# Fitting a minibinder to a death-on-curing family toxin

How can a small protein cover greasy side chains while also satisfying the charged groups beside them? That was the problem posed by a largely helical site on the death-on-curing family toxin of a type II toxin-antitoxin system, from an unclassified Lysinibacillus. Every structure and outcome here came from computational prediction and assessment of the interface, with nothing measured.

The target sequence: MINRLSVQEVIGLHEIVAQFAPKETTGVKNLGSLESAVNKMDAGFGDFELYPSVIEKAAALVWGITKAHAFHNANKRTALICLDVFLEINGYQLNFGEKEAEDLIVDIAEDRFGSNEVSRSLVEYLFEKTIKKEIE

The starting minibinder, of 70 residues: MKLDINDPRVQRAAEKLGRLLDAYDPGGNVSANFDSPEAYRQALAKALVFLDQIAERNGVRSFARRLLAQ

A model of the two together, with the target as the first chain:
């Protein structure tokens, strides 16, 4: 069974990362866009899932939050913390540093993985950069 | 065991995290956004508790609990 973040948990993670930013408007700008982004990992047709694996769902999540711009600020930081927590609760961790994490989100925002959909190259990148943790 | 923000161990973990983050912020830019060092520590403690709640719900040991073990 693949563990998920709820929309409310994503909002809570946003509130966490937004606290440490300068005095800026925070919070949800577009709840519908946020809900769509969080639920993108469950997209499919009938019983067919577009993103059946943990890594594919992680790609959908980070892409969705980055592209949706559903918060007033801290959208990139929110996408990163959600990706990290989602992988962690499913027994994985990202095997890259802060620079690579920042570059990933910038690359998604600038359509370097493609503009219209969660790309195969994004999934392959995350698969390469993700390692399985021992369950504690 | 549910983490409590008022637990002295959680408060000490928040202090450790704060000192670590301050080492990477020599100008004090992040901590200066808060009214006091205590407000900054409380924000960190709240973050640790929230992350632990998500981890515990999913049967995973949180970063916060690893800090508490140090």
């Amino acid at each position: 069974m693949i563990n998920r973040l709820s929309v409310q948990e994503v909002i809570g993670l946003h509130e966490i990362v937004a606290q440490f930013a300068p005095k800026e408007t925070t919070g949800v700008k577009n709840l519908g866009s946020l809900e769509s982004a969080v639920n993108k990992m469950d997209a499919g047709f009938g019983d067919f899932e577009l993103y059946p694996s943990v890594i594919e769902k992680a790609a959908a999540l980070v892409w969705g939050i980055t592209k949706a711009h559903a918060f007033h600020n801290a959208n990139k930081r929110t996408a990163l913390i959600c990706l990290d927590v989602f992988l962690e609760i499913n027994g994985y961790q990202l095997n890259f540093g802060e620079k690579e994490a920042e570059d990933l989100i910038v690359d998604i925002a600038e359509d370097r993985f493609g503009s219209n959909e969660v790309s195969r190259s994004l999934v392959e990148y995350l698969f390469e950069k993700t390692i399985k943790k021992e369950i504690e | 065991m549910k983490l409590d923000i008022n637990d002295p161990r959680v408060q000490r973990a928040a202090e450790k995290l704060g000192r670590l983050l301050d080492a990477y912020d020599p100008g004090g830019n992040v901590s200066a956004n808060f009214d006091s060092p205590e407000a900054y520590r409380q924000a960190l403690a709240k973050a640790l508790v929230f992350l632990d709640q998500i981890a515990e719900r999913n049967g995973v040991r949180s970063f916060a609990r690893r800090l508490l073990a140090q």

Each mutant was made from the best design so far, called the baseline, and compared with it. Mutated positions always belonged to the binder.

1. D to S at position 25, V to I at position 30 and F to M at position 34 together gave a predicted gain and became the baseline. Loop positions 30 and 34 lay against target F20 before and after, while S25 grazed target R77 where the aspartate had lacked a steady partner. Binder L21, A23 and Y24 also picked up target F20, E98 and L80, respectively. The revised loop may have helped the first helix settle, though no single mutation could take the credit.

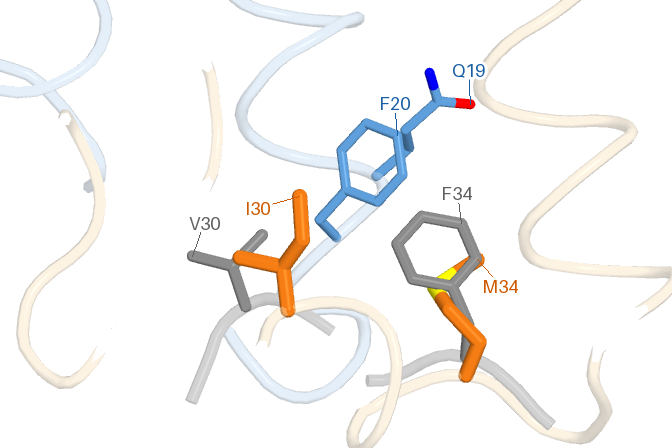
F to M at position 34 and V to I at position 30 near target Q19 and F20, with the old binder overlaid on the new pose, old side chains gray, new ones orange and target residues blue. These views use one predicted model apiece and draw its polar contacts as dashes; the text counts only contacts that most of the models share.

2. S to T at position 25, N to H at position 33 and A to K at position 43 were predicted to be very damaging. H33 lost the asparagine's hydrogen bond to the backbone of target F20, and binder P26 left target R77. K43, in the second helix, still met target Q19 and F20 but lacked alanine's backbone hydrogen bond to Q19. Any of these losses could have contributed.

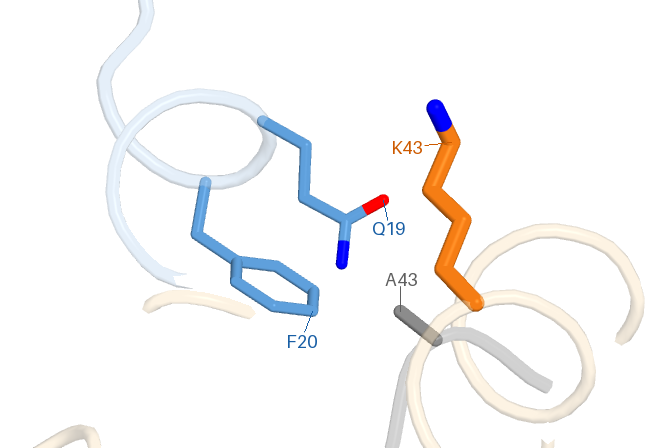
A to K at position 43, beside target Q19 and F20.

3. With A to E at position 23, Y to L at position 40 and R to I at position 61, predicted affinity was lower. Binder A23 had rested on target E98, whereas glutamate found no stable contact, plausibly because like charges repel. Binder L21 and Y24 also lost packing. L40 still reached target F20, and position 61 remained peripheral.

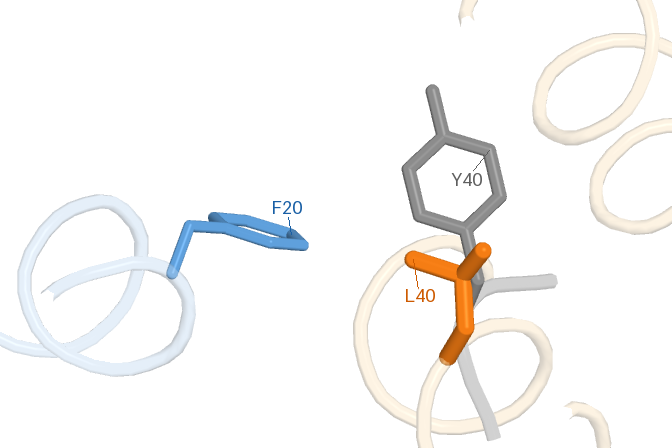
Y to L at position 40, beside target F20.

4. L to E at position 20, I to V at position 30 and M to F at position 34 brought a predicted loss. The restored loop residues still met target F20, but the contacts gained by binder L21, A23 and Y24 in the first mutant disappeared. Position 20 also lost its faint contact with target D84, so either the loop or acid repulsion could have been responsible.

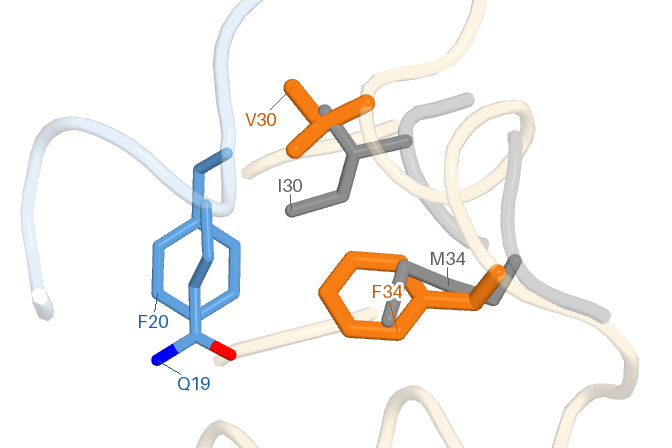
M to F at position 34 and I to V at position 30 near target Q19 and F20, with the old binder overlaid on the new pose.

5. L to A at position 51 caused a large predicted loss. This second-helix leucine had only brushed target L13 and V85, yet without it the binder could not be placed reliably. Such light contacts hardly explained the result; perhaps leucine supported the binder's own fold.

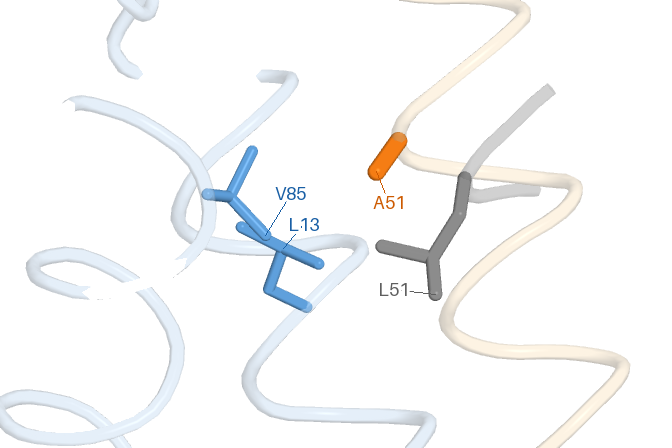
L to A at position 51, with target L13 and V85.

6. A to V at position 43, K to E at position 46 and S to K at position 62 left predicted affinity much lower. V43 stayed against target Q19 and F20 without the backbone hydrogen bond, while positions 46 and 62 lost marginal contacts with target Q19 and E88, respectively. Branched valine may have suited the helix poorly, but its effect was not isolated.

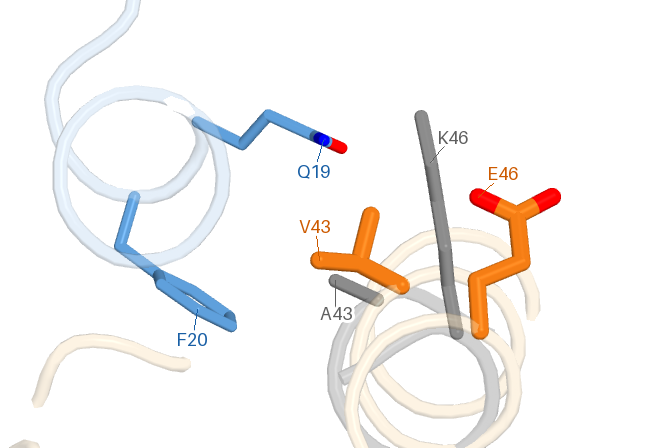
A to V at position 43 and K to E at position 46, near target Q19 and F20.

7. S to K at position 25 was predicted to be severely damaging. Serine had skimmed target R77, and lysine skimmed target F20 instead. Next door, binder Y24 lost its hydrogen bond to target D84 and its packing against D84 and A101. A long, positive side chain near an arginine may have displaced this part of the binder.

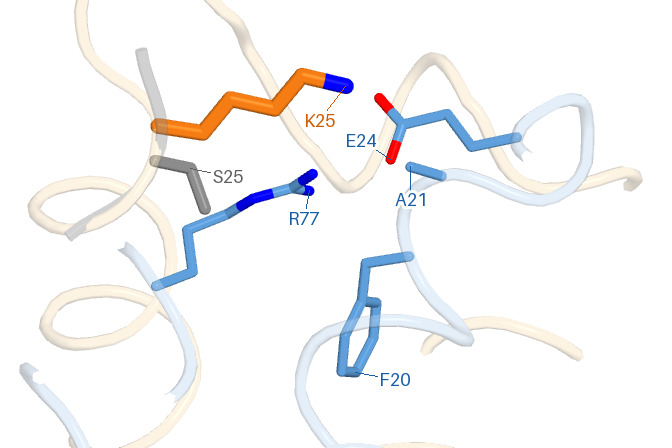
S to K at position 25, among target F20, A21, E24 and R77.

8. I to L at position 30 lowered predicted affinity. Both isomers contacted target F20, but binder Y24 lost target I81 and binder P26 lost target R77. With size and greasiness so similar, the side chain's shape probably mattered for positioning the loop.

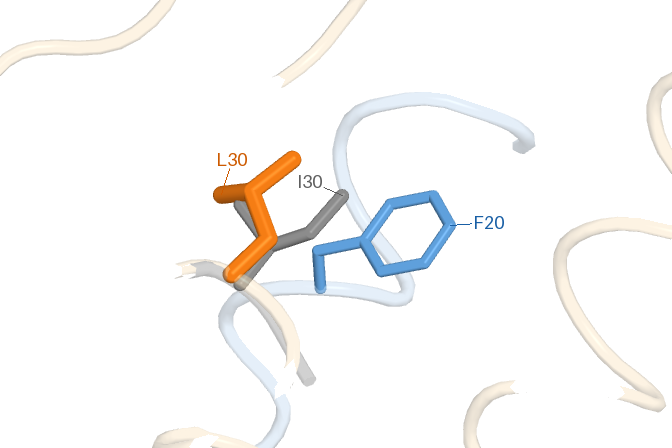
I to L at position 30, beside target F20.

9. For R to E at position 57, the predicted loss was large. Arginine had formed a salt bridge from the second helix to target E9, and the mutant yielded no trustworthy bound arrangement. Reversing the charge presumably turned attraction into repulsion.

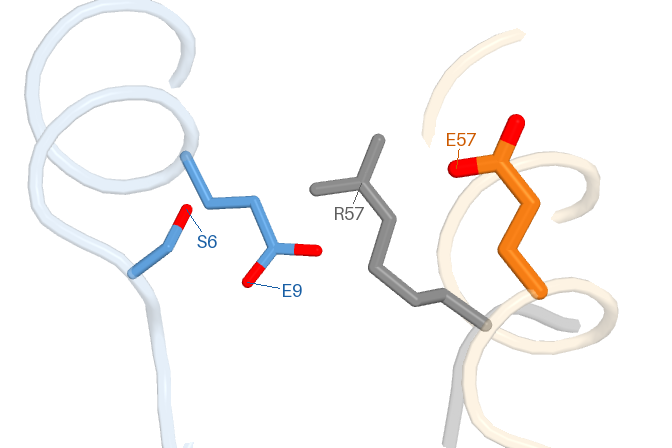
R to E at position 57 near target S6 and E9, with the mutant overlaid on the baseline pose.

10. S to V at position 25 sharply lowered predicted affinity. Valine grazed target R77 as serine had, but binder Y24 lost packing against target D84 and A101, and binder P26 came away from R77. Even a modest, uncharged enlargement disturbed the neighbors, suggesting that this loop position favored something small.

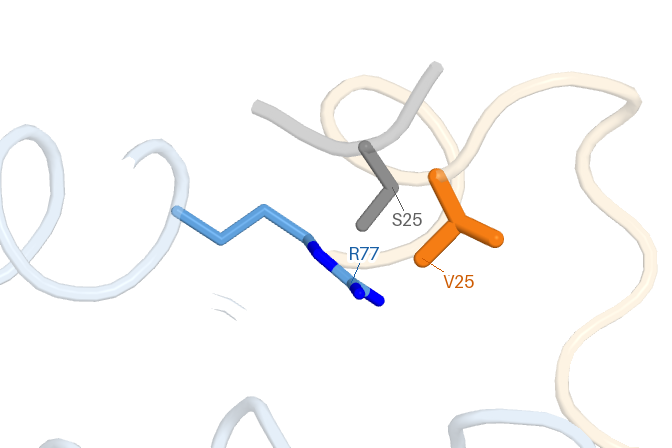
S to V at position 25, beside target R77.

11. F to K at position 50 was predicted to be tolerated, with no clear change, and was not kept. The ring had covered target E9, G12, L13 and I16, whereas lysine retained only I16. Binder L51 gained target I16, while binder I54 lost target L5 and V85. Binder R66 also no longer sat near the like charge of target K133, which may have offset some lost packing.

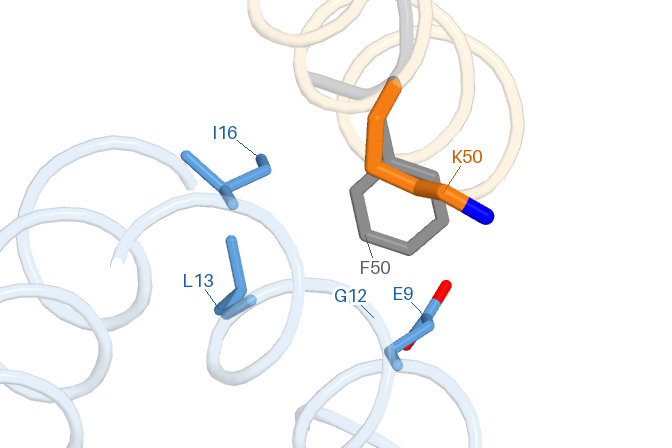
F to K at position 50, with target E9, G12, L13 and I16.

12. L to R at position 20 was predicted to be advantageous and entered the baseline. Leucine had scarcely reached target D84 from the first helix, but arginine formed salt bridges with target D84 and E88. A positive charge appeared to suit this acidic patch, consistent with the loss seen in the mutant carrying glutamate here.

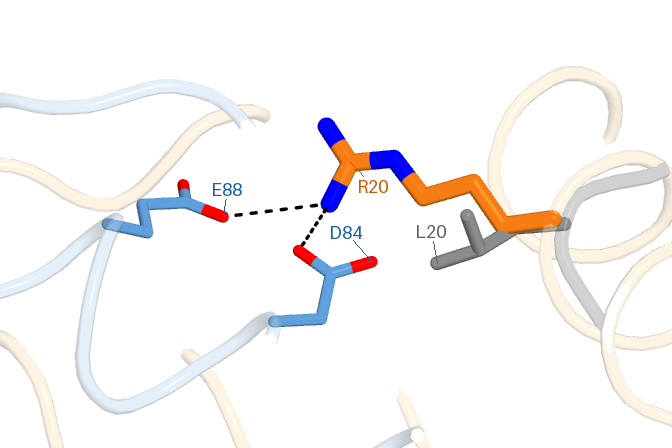
L to R at position 20, near target D84 and E88.

13. A to L at position 43 produced a predicted loss. Leucine still touched target Q19 and F20, but the backbone hydrogen bond vanished, and binder M34, Y40 and L44 all lost target F20. New contacts from binder L21, S25 and F63 did not compensate. Extra bulk probably disrupted the close approach that alanine allowed, an explanation that also fitted the lysine and valine mutants.

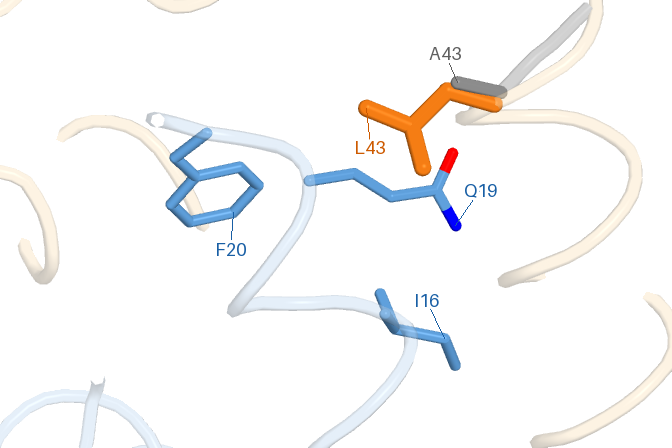
A to L at position 43, with target I16, Q19 and F20.

14. After A to V at position 45, predicted affinity was higher, and this mutant became the baseline. Neither residue made steady contact with the target, although binder F63 and R66, in the third helix, gained packing against target E88. The effect was presumably indirect, perhaps through the way the binder's helices sat together.

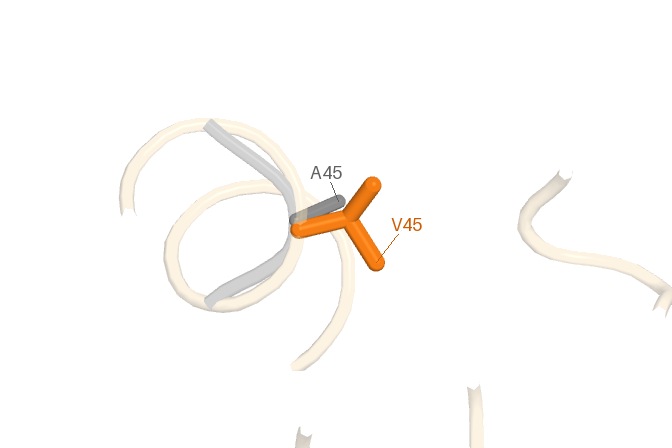
A to V at position 45, with no target residue near enough to draw.

15. A to R at position 23, D to N at position 52 and Q to E at position 70 were predicted to be damaging. R23 exchanged target E98 for contact with target G97 and a hydrogen bond to the backbone of target F96. Position 70 lost target Q93, binder P26 lost target R77, and position 52 stayed off the interface. The new contacts apparently did not repay the losses.

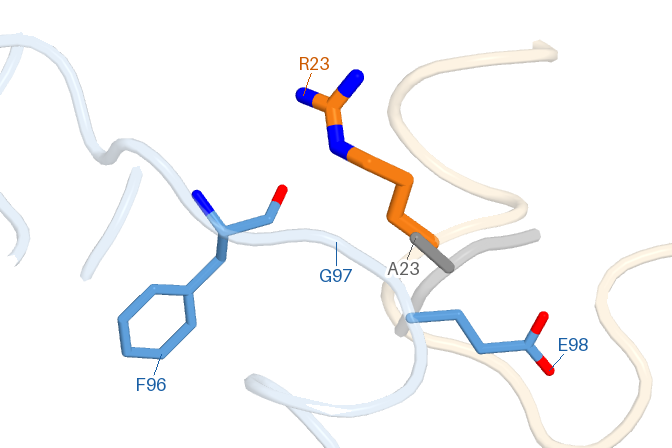
A to R at position 23, near target F96, G97 and E98.

16. Combining S to Y at position 25, A to K at position 32 and Q to E at position 70 lowered predicted affinity. Where serine had brushed target R77 and E98, tyrosine lay against target V17, F20 and R77 and hydrogen-bonded to the V17 backbone. Binder R20 also gained a hydrogen bond, while position 32 remained unengaged. However, binder Y24, P26, R66 and position 70 each lost packing, so the local improvement may have cost more elsewhere.

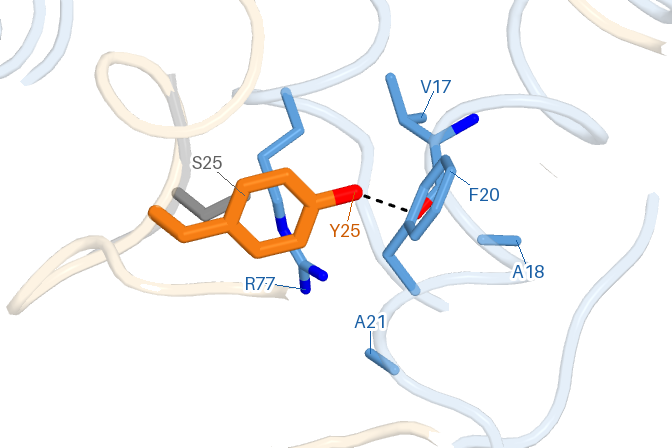
S to Y at position 25, among target V17, A18, F20, A21 and R77.

17. I to Q at position 54 was predicted to be highly damaging. Isoleucine had nestled among target L5, E9, L13 and V85, and with glutamine no dependable complex emerged. This mostly nonpolar patch probably offered an amide little in return for shedding its water.

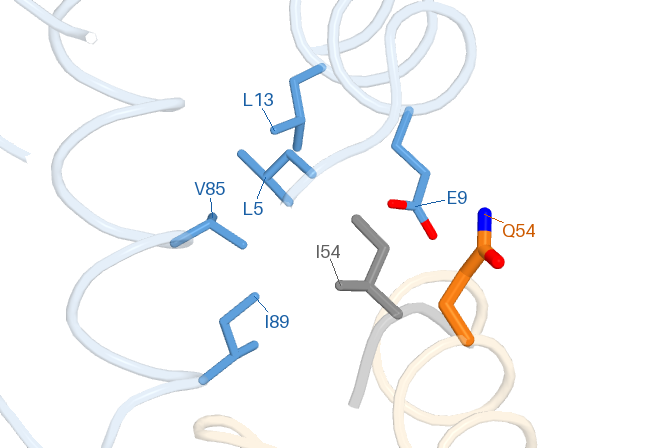
I to Q at position 54 near target L5, E9, L13, V85 and I89, with the mutant overlaid on the baseline pose.

The best design overall was mutant 14, a large predicted gain over the start with a confidently modelled interface. It carried forward binder R20, S25, I30, M34 and V45.

Its sequence: MKLDINDPRVQRAAEKLGRRLDAYSPGGNISANMDSPEAYRQALVKALVFLDQIAERNGVRSFARRLLAQ

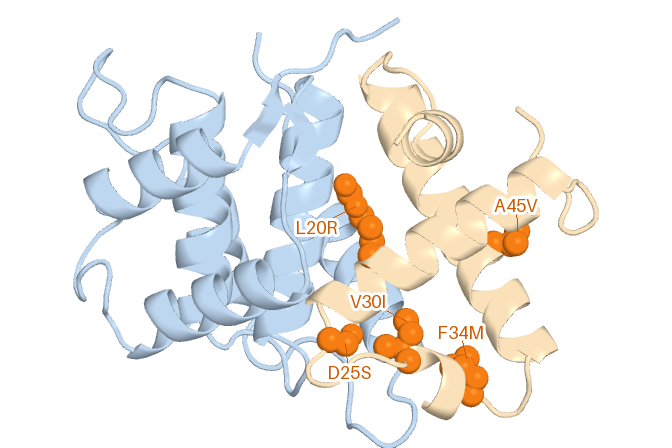
The whole final complex, with the target pale blue, the binder pale orange and side chains that differ from the start as orange spheres.

What did this target want from a binder? The predictions favored a nonpolar cradle around target F20, built from binder L21, I30, M34, Y40 and L44, with N33 hydrogen-bonding to the target backbone and a small alanine at position 43. They favored hydrophobic bulk at binder positions 51 and 54, near target L13 and V85, and valine at position 45, away from the interface. Binder position 50 accepted lysine despite the ring's broad contacts.

At the acidic patches, the predictions favored arginine, with binder R20 facing target D84 and E88, and binder R57 facing target E9. A small serine at position 25 appeared to keep binder Y24 and P26 seated. The changes they argued against were enlarging positions 25 or 43, putting leucine at 30, shrinking 51, making 54 polar, and setting acidic side chains opposite the target's own.